# Side-chain swaps in a minibinder against a bacterial HTH hxlR-type protein

The starting design was a 64-residue minibinder that laid two helices and their connecting loop against a mostly helical face of its target, a bacterial HTH hxlR-type domain-containing protein.

Target sequence: MSGTHTGVPSVLANELPRPVPIDDLEACPVGDLFRRLGDKWSMLLLILLGSRPHRYNELHRAIEGISQRMLTRTVRALEADGLVRREVHPTVPPSVEYSLTPLGQTLLEPLSALADWAVRHEAEMNEARSHHTSA

Starting binder sequence: HNSTPAEQRRARAVGRLIGVVLRFVKEAGAKISPEIVDAFRTILGRSLSEEQTEEVIRRILEGL

Computed backbone of the complex, before any changes:
Amino acid sequence: MSGTHTGVPSVLANELPRPVPIDDLEACPVGDLFRRLGDKWSMLLLILLGSRPHRYNELHRAIEGISQRMLTRTVRALEADGLVRREVHPTVPPSVEYSLTPLGQTLLEPLSALADWAVRHEAEMNEARSHHTSA
Amino acid sequence: HNSTPAEQRRARAVGRLIGVVLRFVKEAGAKISPEIVDAFRTILGRSLSEEQTEEVIRRILEGL
Repeated sequence: MSGTHTGVPSVLANELPRPVPIDDLEACPVGDLFRRLGDKWSMLLLILLGSRPHRYNELHRAIEGISQRMLTRTVRALEADGLVRREVHPTVPPSVEYSLTPLGQTLLEPLSALADWAVRHEAEMNEARSHHTSA
Repeated sequence: HNSTPAEQRRARAVGRLIGVVLRFVKEAGAKISPEIVDAFRTILGRSLSEEQTEEVIRRILEGL
């Protein structure tokens, strides 16, 4: 018998719950992720780090116009979400690299799908916005 | 060698993400550095041939 003593319980249907409390949604990692994705530089950083590891100054050079304060804040937030890894190499002098974690790499596909949807529907959304604004 | 239909769909979606991000970078007043283009090339190259990758990048950059 596979999944012997503790297999996935069939309780999922019976524990289809009461509505999820707002506090649980706002406190959960999913909510933090959605707030992160709305950040100005997060998507670009995910793409850069998804391509290869970068040192901090490489990232700063790659994104002309980002302040060091904003770059640091954004990278730290992505690290706290488990999407970016900071690694110190014991070279002389020590070198610090940032890279996408395996979890972070998995995020690139759904982001791409969302972008594809947005582009495919841009004309419809623009039409809707034109009617709303001119009201 | 030829990519599968699923890989082609993923590459198209990635190209759309790249295009959206580049438009945002330009609207924010930032320059599109060679490092940014190299990153796009690397990500696209996971699903596309080198020739296909350069064509996608060329089209995206021409549309900016």

On the binder's first helix, A13, R16 and L17 lay along the target helix bearing S112, A115 and D116, while V21, V25 and A28 covered a hydrophobic patch formed by target W41, M43, L44 and I47. The binder's loop met target A62 and E64, and its second helix ran back across target L44, L48 and S51.

All structures were predicted, and every effect on binding was computed from them rather than measured. Each mutant was made from and compared with the template, meaning the best design up to that point.

## K31D and A39L

Swapping in K31D and A39L together was predicted to impair binding severely. In the template, loop residue K31 had rested against target E64, and A39 on the second helix against target L48. The mutant could not be placed reliably on the target. An aspartate near E64 may have been repelled, and leucine may have been too bulky, but this pair did not separate the two effects.

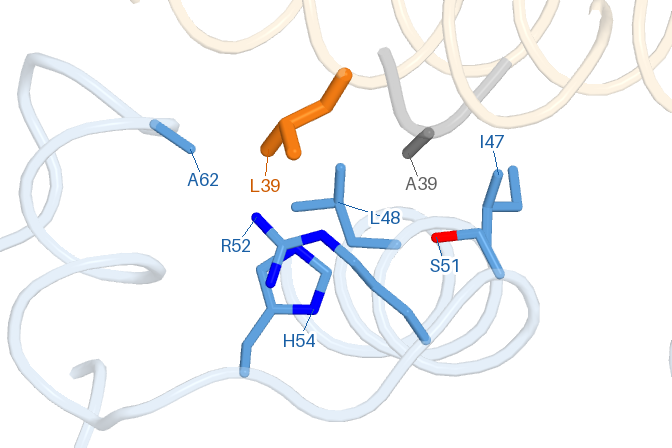
The A39L swap beside target I47, L48, S51, R52, H54 and A62, with the old side chain in gray, the new one in orange and target residues in blue. Dashes in these pictures mark polar contacts in a single prediction; the text follows the consensus of the predictions, so the two can differ.

## T42N

The single swap T42N was predicted to impair binding. T42, on the second helix, had leaned on target S51, and with asparagine there no dependable bound arrangement emerged. Both side chains are small and polar, and the original contact alone did not explain the loss.

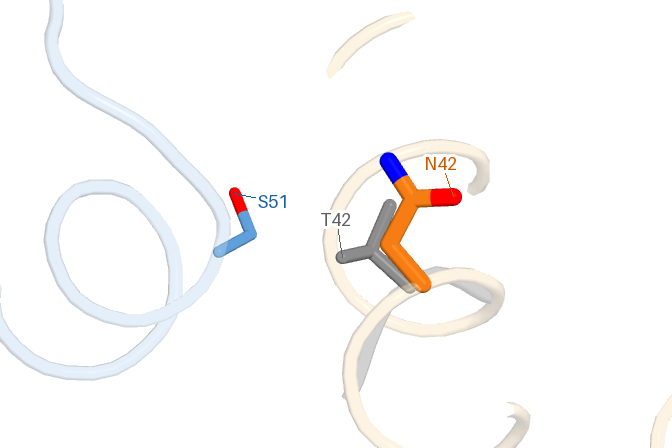
T42N near target S51, with the mutant overlaid on the template's pose.

## K31H and A39H

Two histidines, K31H and A39H, were predicted to impair binding greatly. The original residues had touched target E64 and L48, respectively, but the mutant's position was too uncertain to assign new contacts. As with the earlier pair at these sites, losing the lysine's charge, enlarging the alanine, or both could have been responsible.

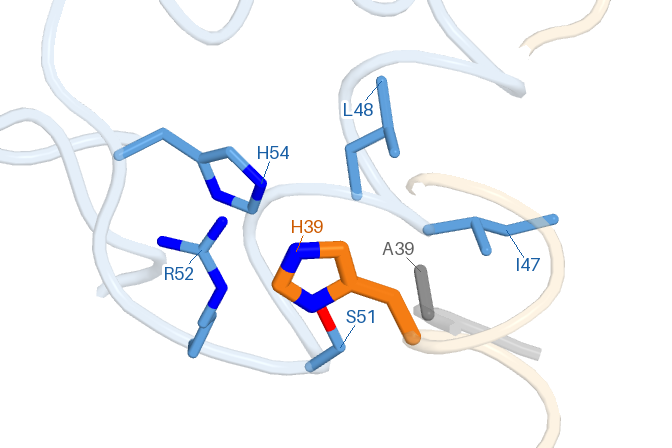
A39H with target I47, L48, S51, R52 and H54, the mutant superimposed on the template's pose.

## F24E and I43L

The combination of F24E and I43L was predicted to improve binding, and this mutant became the template. On the first helix, F24 had lain against target K40, whereas E24 only grazed it, although a carboxylate may suit the surroundings of a lysine better than an aromatic ring does. On the second helix, L43 kept the isoleucine's contacts with target I47, G50 and S51. Binder A28 also reached target K40, while binder L17 left target I47. Neither swap could be credited alone.

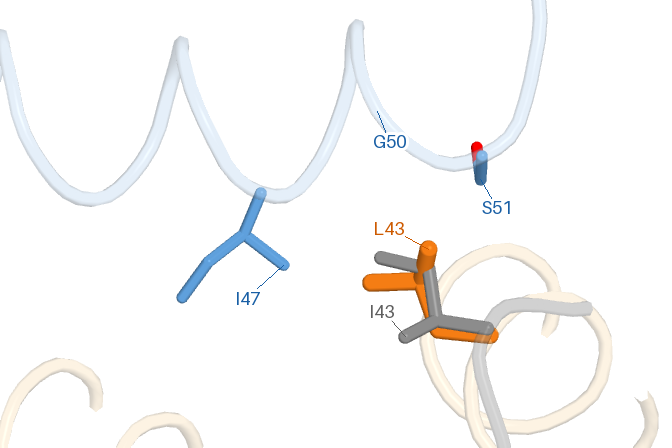
I43L alongside target I47, G50 and S51.

## A30L and I36P

A30L with I36P was predicted to impair binding sharply. In the loop, L30 retained the alanine's contact with target W41 and added G65. On the second helix, P36 still met target L48 and A62 but gave up L44, which binder V25 also lost. Proline lacks a backbone amide hydrogen and has less reach than isoleucine, so it may have disturbed the helix or uncovered the hydrophobic patch, though it was not tested separately.

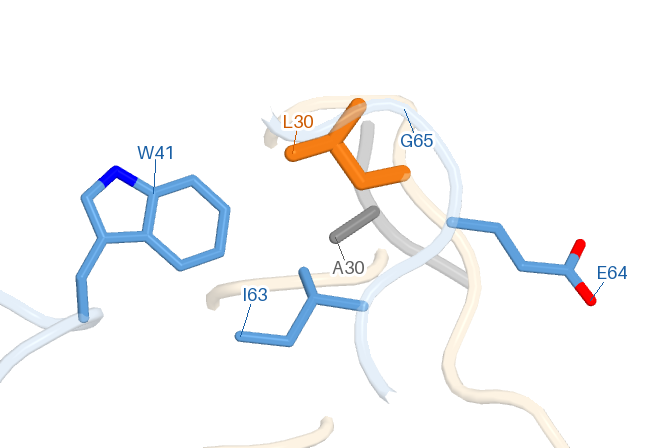
A30L among target W41, I63, E64 and G65.

## V14F and S33T

Together, V14F and S33T were predicted to improve binding, and both were carried forward. V14 on the first helix had scarcely reached target S112, while the larger F14 settled against target L108. In the loop, T33 preserved the serine's hydrogen bond to the backbone of target A62 and added contact with E64. Either the ring or the extra methyl group could have supplied useful packing, apparently outweighing a new approach of binder R16 to the like-charged target R120.

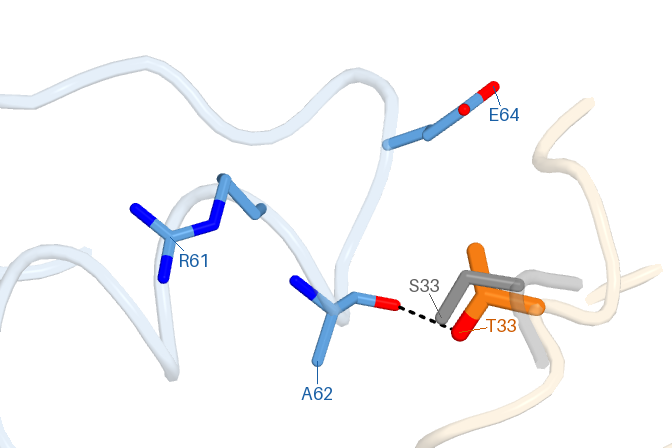
S33T next to target R61, A62 and E64.

## L17F and A39L

Pairing L17F with A39L was predicted to impair binding by a wide margin. L17, in the middle of the first helix, had touched target I47, L111, S112 and A115, whereas F17 met M43 and I47. L39 stretched beyond target L48 to S51, R52 and H54. The first helix also sat differently, and binder R16 lost its salt bridge to target D116.

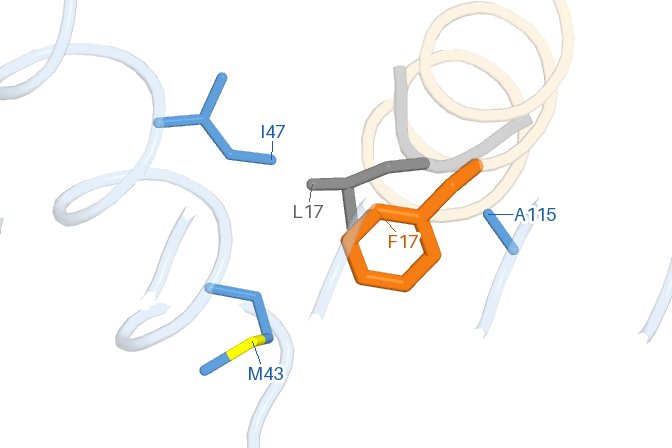
L17F with target M43, I47 and A115, the old binder overlaid on the new pose.

## L17F

On its own, L17F was predicted to improve binding, giving the next template. The ring traded the leucine's contacts for target M43, whose flexible, sulfur-containing side chain is generally a good partner for aromatics. Target D116 switched its salt bridge from binder R16 to R9 and also gained contact with binder R10. Because this mutant differed from the previous one only at position 39, the comparison traced that large loss to A39L, probably through crowding near target L48.

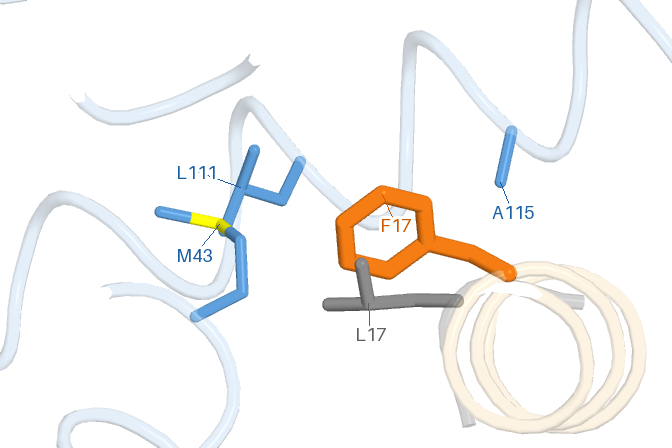
L17F with target M43, L111 and A115, the old binder superimposed on the new pose.

## R9Y and R10Y

The neighbouring swaps R9Y and R10Y were predicted to impair binding. Early in the first helix, R9 had formed a salt bridge with target D116, and R10 had lain across target S112, A113 and D116. Y9 merely brushed D116, and Y10 found no consistent partner. Binder R16 regained its bridge to D116, but the tyrosines seemed a poor substitute for arginines beside this acidic residue.

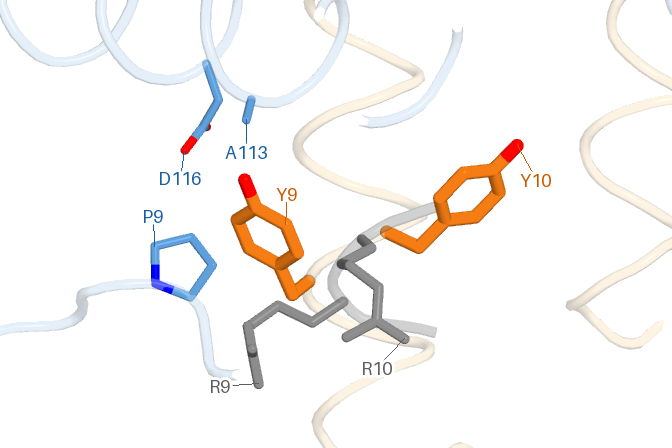
R9Y and R10Y near target P9, A113 and D116, with the old binder placed on the new pose.

## R9S and F40V

R9S combined with F40V was predicted to improve binding, so both entered the template. S9 replaced the salt bridge to target D116 with a hydrogen bond and removed a positive charge from beside target R120. Binder R10 gained a salt bridge to target E109. On the second helix, position 40 made only glancing contact with target I47 before and after. The contacts suggested better charge matching as the cause, although a contribution from F40V could not be excluded.

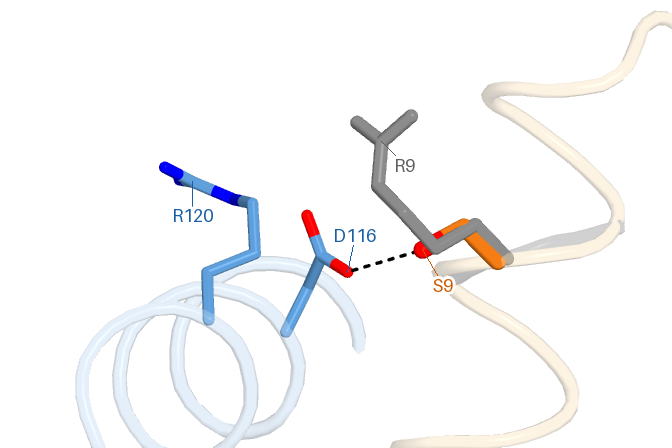
R9S beside target D116 and R120.

## R16A

R16A was predicted to leave binding essentially unchanged, and the template kept its arginine. R16 had rested on target V119 and formed a salt bridge with target E122, while A16 hardly reached V119. That bridge appeared to contribute little, as is common for charge pairs exposed to water.

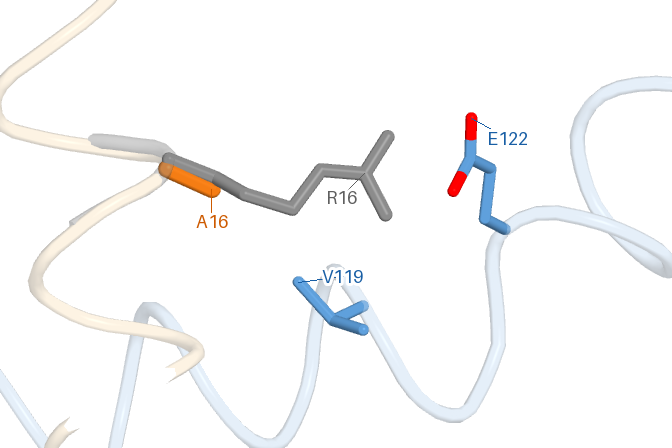
R16A opposite target V119 and E122.

## F14N

By itself, F14N was predicted to impair binding severely. In this template F14 lay against target L111 and S112, and asparagine offered only a hydrogen bond to S112. Binder S9 also lost its hydrogen bond to target D116, and binder R10 its salt bridge to target E109. Hydrophobic bulk at position 14 thus seemed to hold this end of the helix where its polar contacts could form.

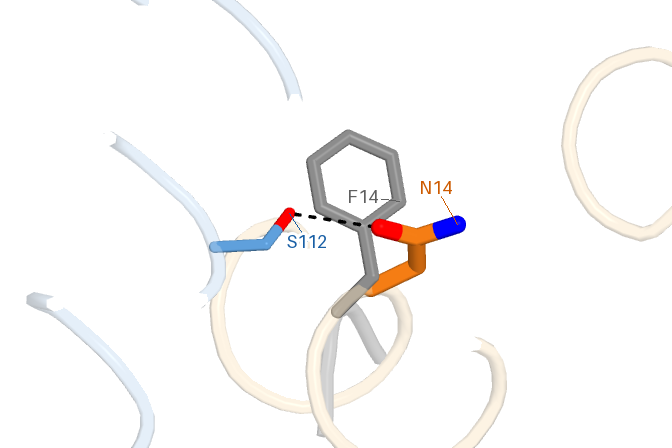
F14N at target S112, with the old binder overlaid on the new pose.

## A13L and V40W

Introducing A13L and V40W was predicted to impair binding heavily. A13 had nestled against target A115, D116 and V119, whereas L13 touched S112 and D116, and the polar links made by binder S9 and R10 disappeared. W40 made no lasting contact, where valine had grazed target I47. Leucine may have wedged the first helix out of place, though tryptophan could also have disturbed the binder's own packing.

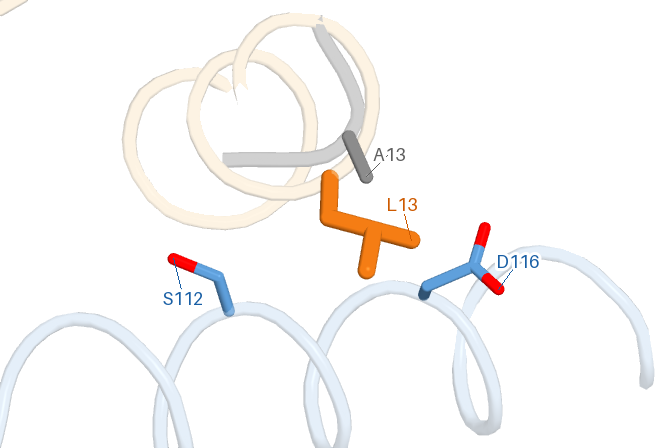
A13L near target S112 and D116, with the old binder aligned to the new pose.

## T33Y

The loop swap T33Y was predicted to impair binding greatly. Tyrosine still touched target A62 and E64, but it exchanged the hydrogen bond to the A62 backbone for one to E64. Distant contacts shifted too, with binder A13 leaving target V119 and binder F14 leaving target L111. Serine and threonine had both made the backbone bond, suggesting that this site favored a hydroxyl held close to the binder's main chain.

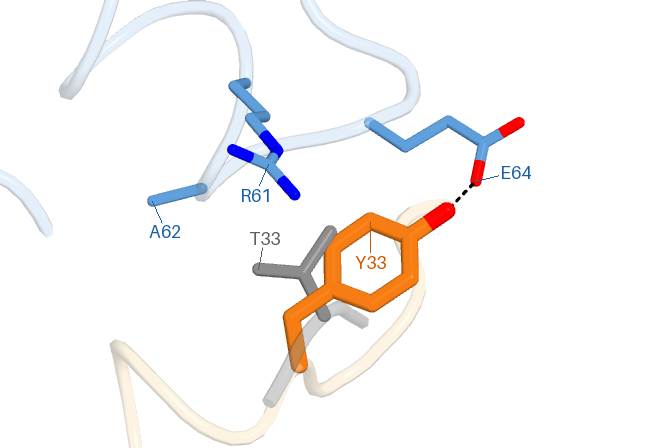
T33Y alongside target R61, A62 and E64.

## A13F and V25F

A pair of phenylalanines, A13F and V25F, was predicted to impair binding sharply. F13 kept target D116 but lost A115 and V119. Farther along the first helix, F25 retained target W41 and L44 while exchanging K40 for I63. The polar links from binder S9 and R10 vanished, as they had in the A13L mutant, which hinted at crowding at position 13 without ruling out harm from V25F.

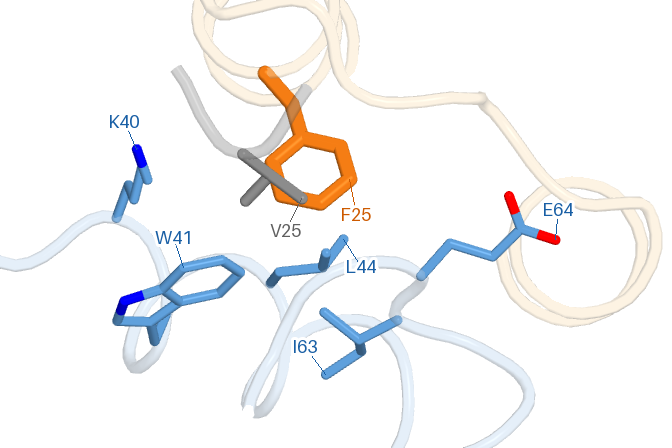
V25F among target K40, W41, L44, I63 and E64.

## I18E and E35I

Made together, I18E and E35I were predicted to impair binding severely. I18 on the first helix had contacted target I47, and E35 on the second had contacted target A62. The mutant yielded no trustworthy model of the complex. Placing a charge against the hydrophobic I47 was a plausible cause, but the role of E35I remained unresolved.

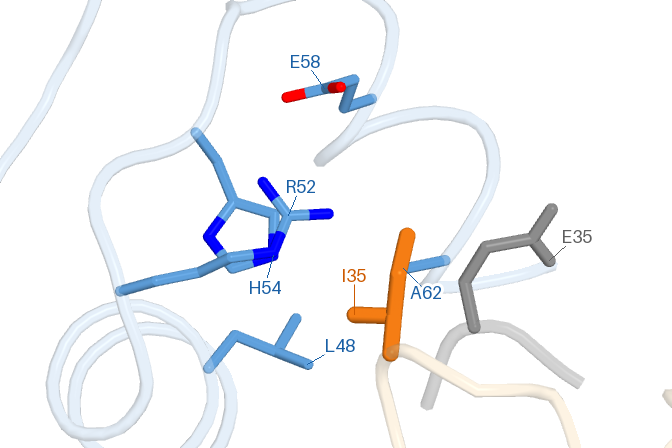
E35I with target L48, R52, H54, E58 and A62.

## A13E and V21E

The glutamate swaps A13E and V21E were predicted to impair binding by a large margin. E13 gave up the alanine's close packing and brought a negative charge next to target D116. V21 had covered target M43 and L44, while E21 only skimmed M43. Charge repulsion and the loss of hydrophobic contact could each have contributed.

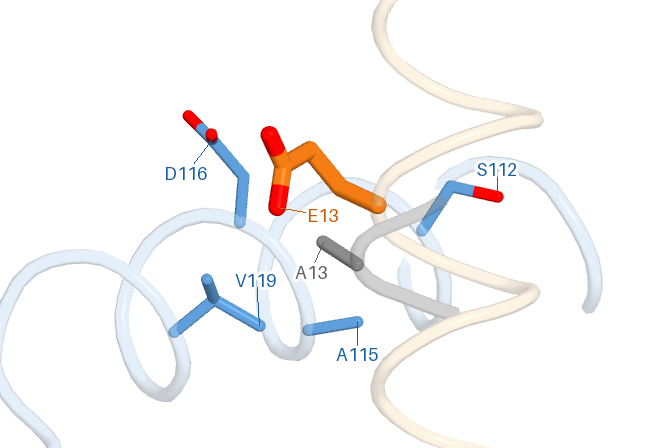
A13E facing target S112, A115, D116 and V119.

## R16F and T42D

With R16F and T42D, binding was predicted to stay about the same, and neither swap was adopted. F16 remained on target V119 without the salt bridge to E122, again suggesting that the bridge was dispensable. D42 kept the threonine's contact with target S51 and added a hydrogen bond to it, while binder R46 gained one to the S51 backbone. These additions brought no clear net benefit.

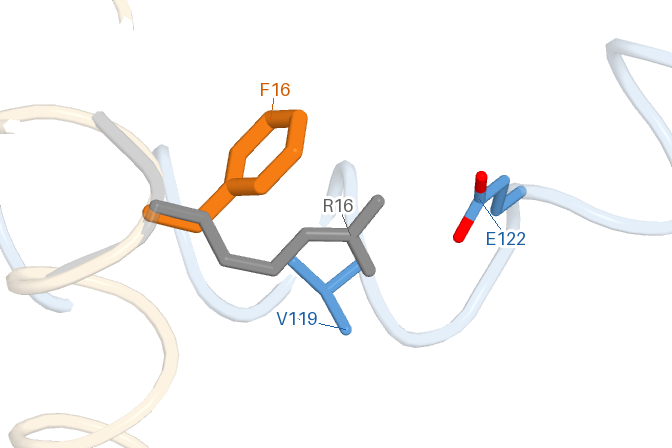
R16F beside target V119 and E122.

## The final design

The best design overall was the template established by R9S and F40V, which also carried V14F, L17F, F24E, S33T and I43L. Collectively, these swaps were predicted to improve binding greatly over the starting design, and the interface was modelled with confidence.

Final binder sequence: HNSTPAEQSRARAFGRFIGVVLREVKEAGAKITPEIVDAVRTLLGRSLSEEQTEEVIRRILEGL

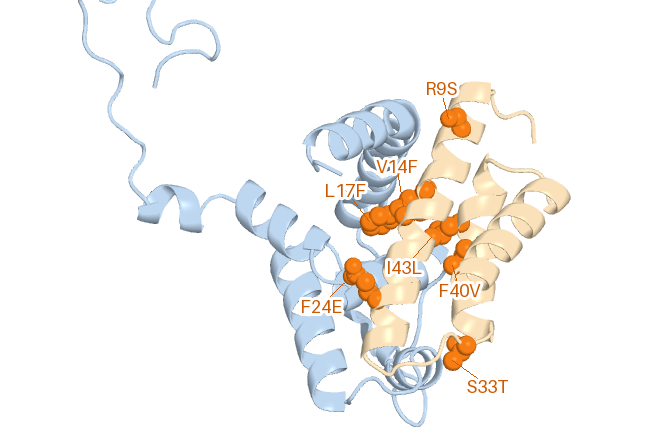
The whole final complex, with the target in pale blue, the binder in pale orange and side chains that differ from the start as orange spheres.

## What this target wants from a binder

The predictions favored a hydrophobic face on the binder's first helix, with F14 against target L111 and S112, F17 against M43, I18 against I47, and V21 and V25 over M43, L44 and W41. Single swaps supported the two phenylalanines most directly. On the second helix, I36 and L43 extended this cover across target L44 and I47.

Small residues were favored where the helices came close: alanine at binder position 39 against target L48 and, on evidence from paired swaps only, at position 13 against target A115, D116 and V119. At the edges, the preferred design used short hydroxyl side chains, S9 for target D116 and T33 for the target A62 backbone, while binder R10 paired with target E109. Binder position 16 tolerated quite different side chains.

The predictions disfavored leucine at binder position 39, tyrosine at 33, asparagine at 14 or 42, and tyrosines at 9 and 10 together. Less certainly, because the swaps came in pairs, they argued against bulk at 13, proline at 36 and acidic residues at 13, 18 or 21.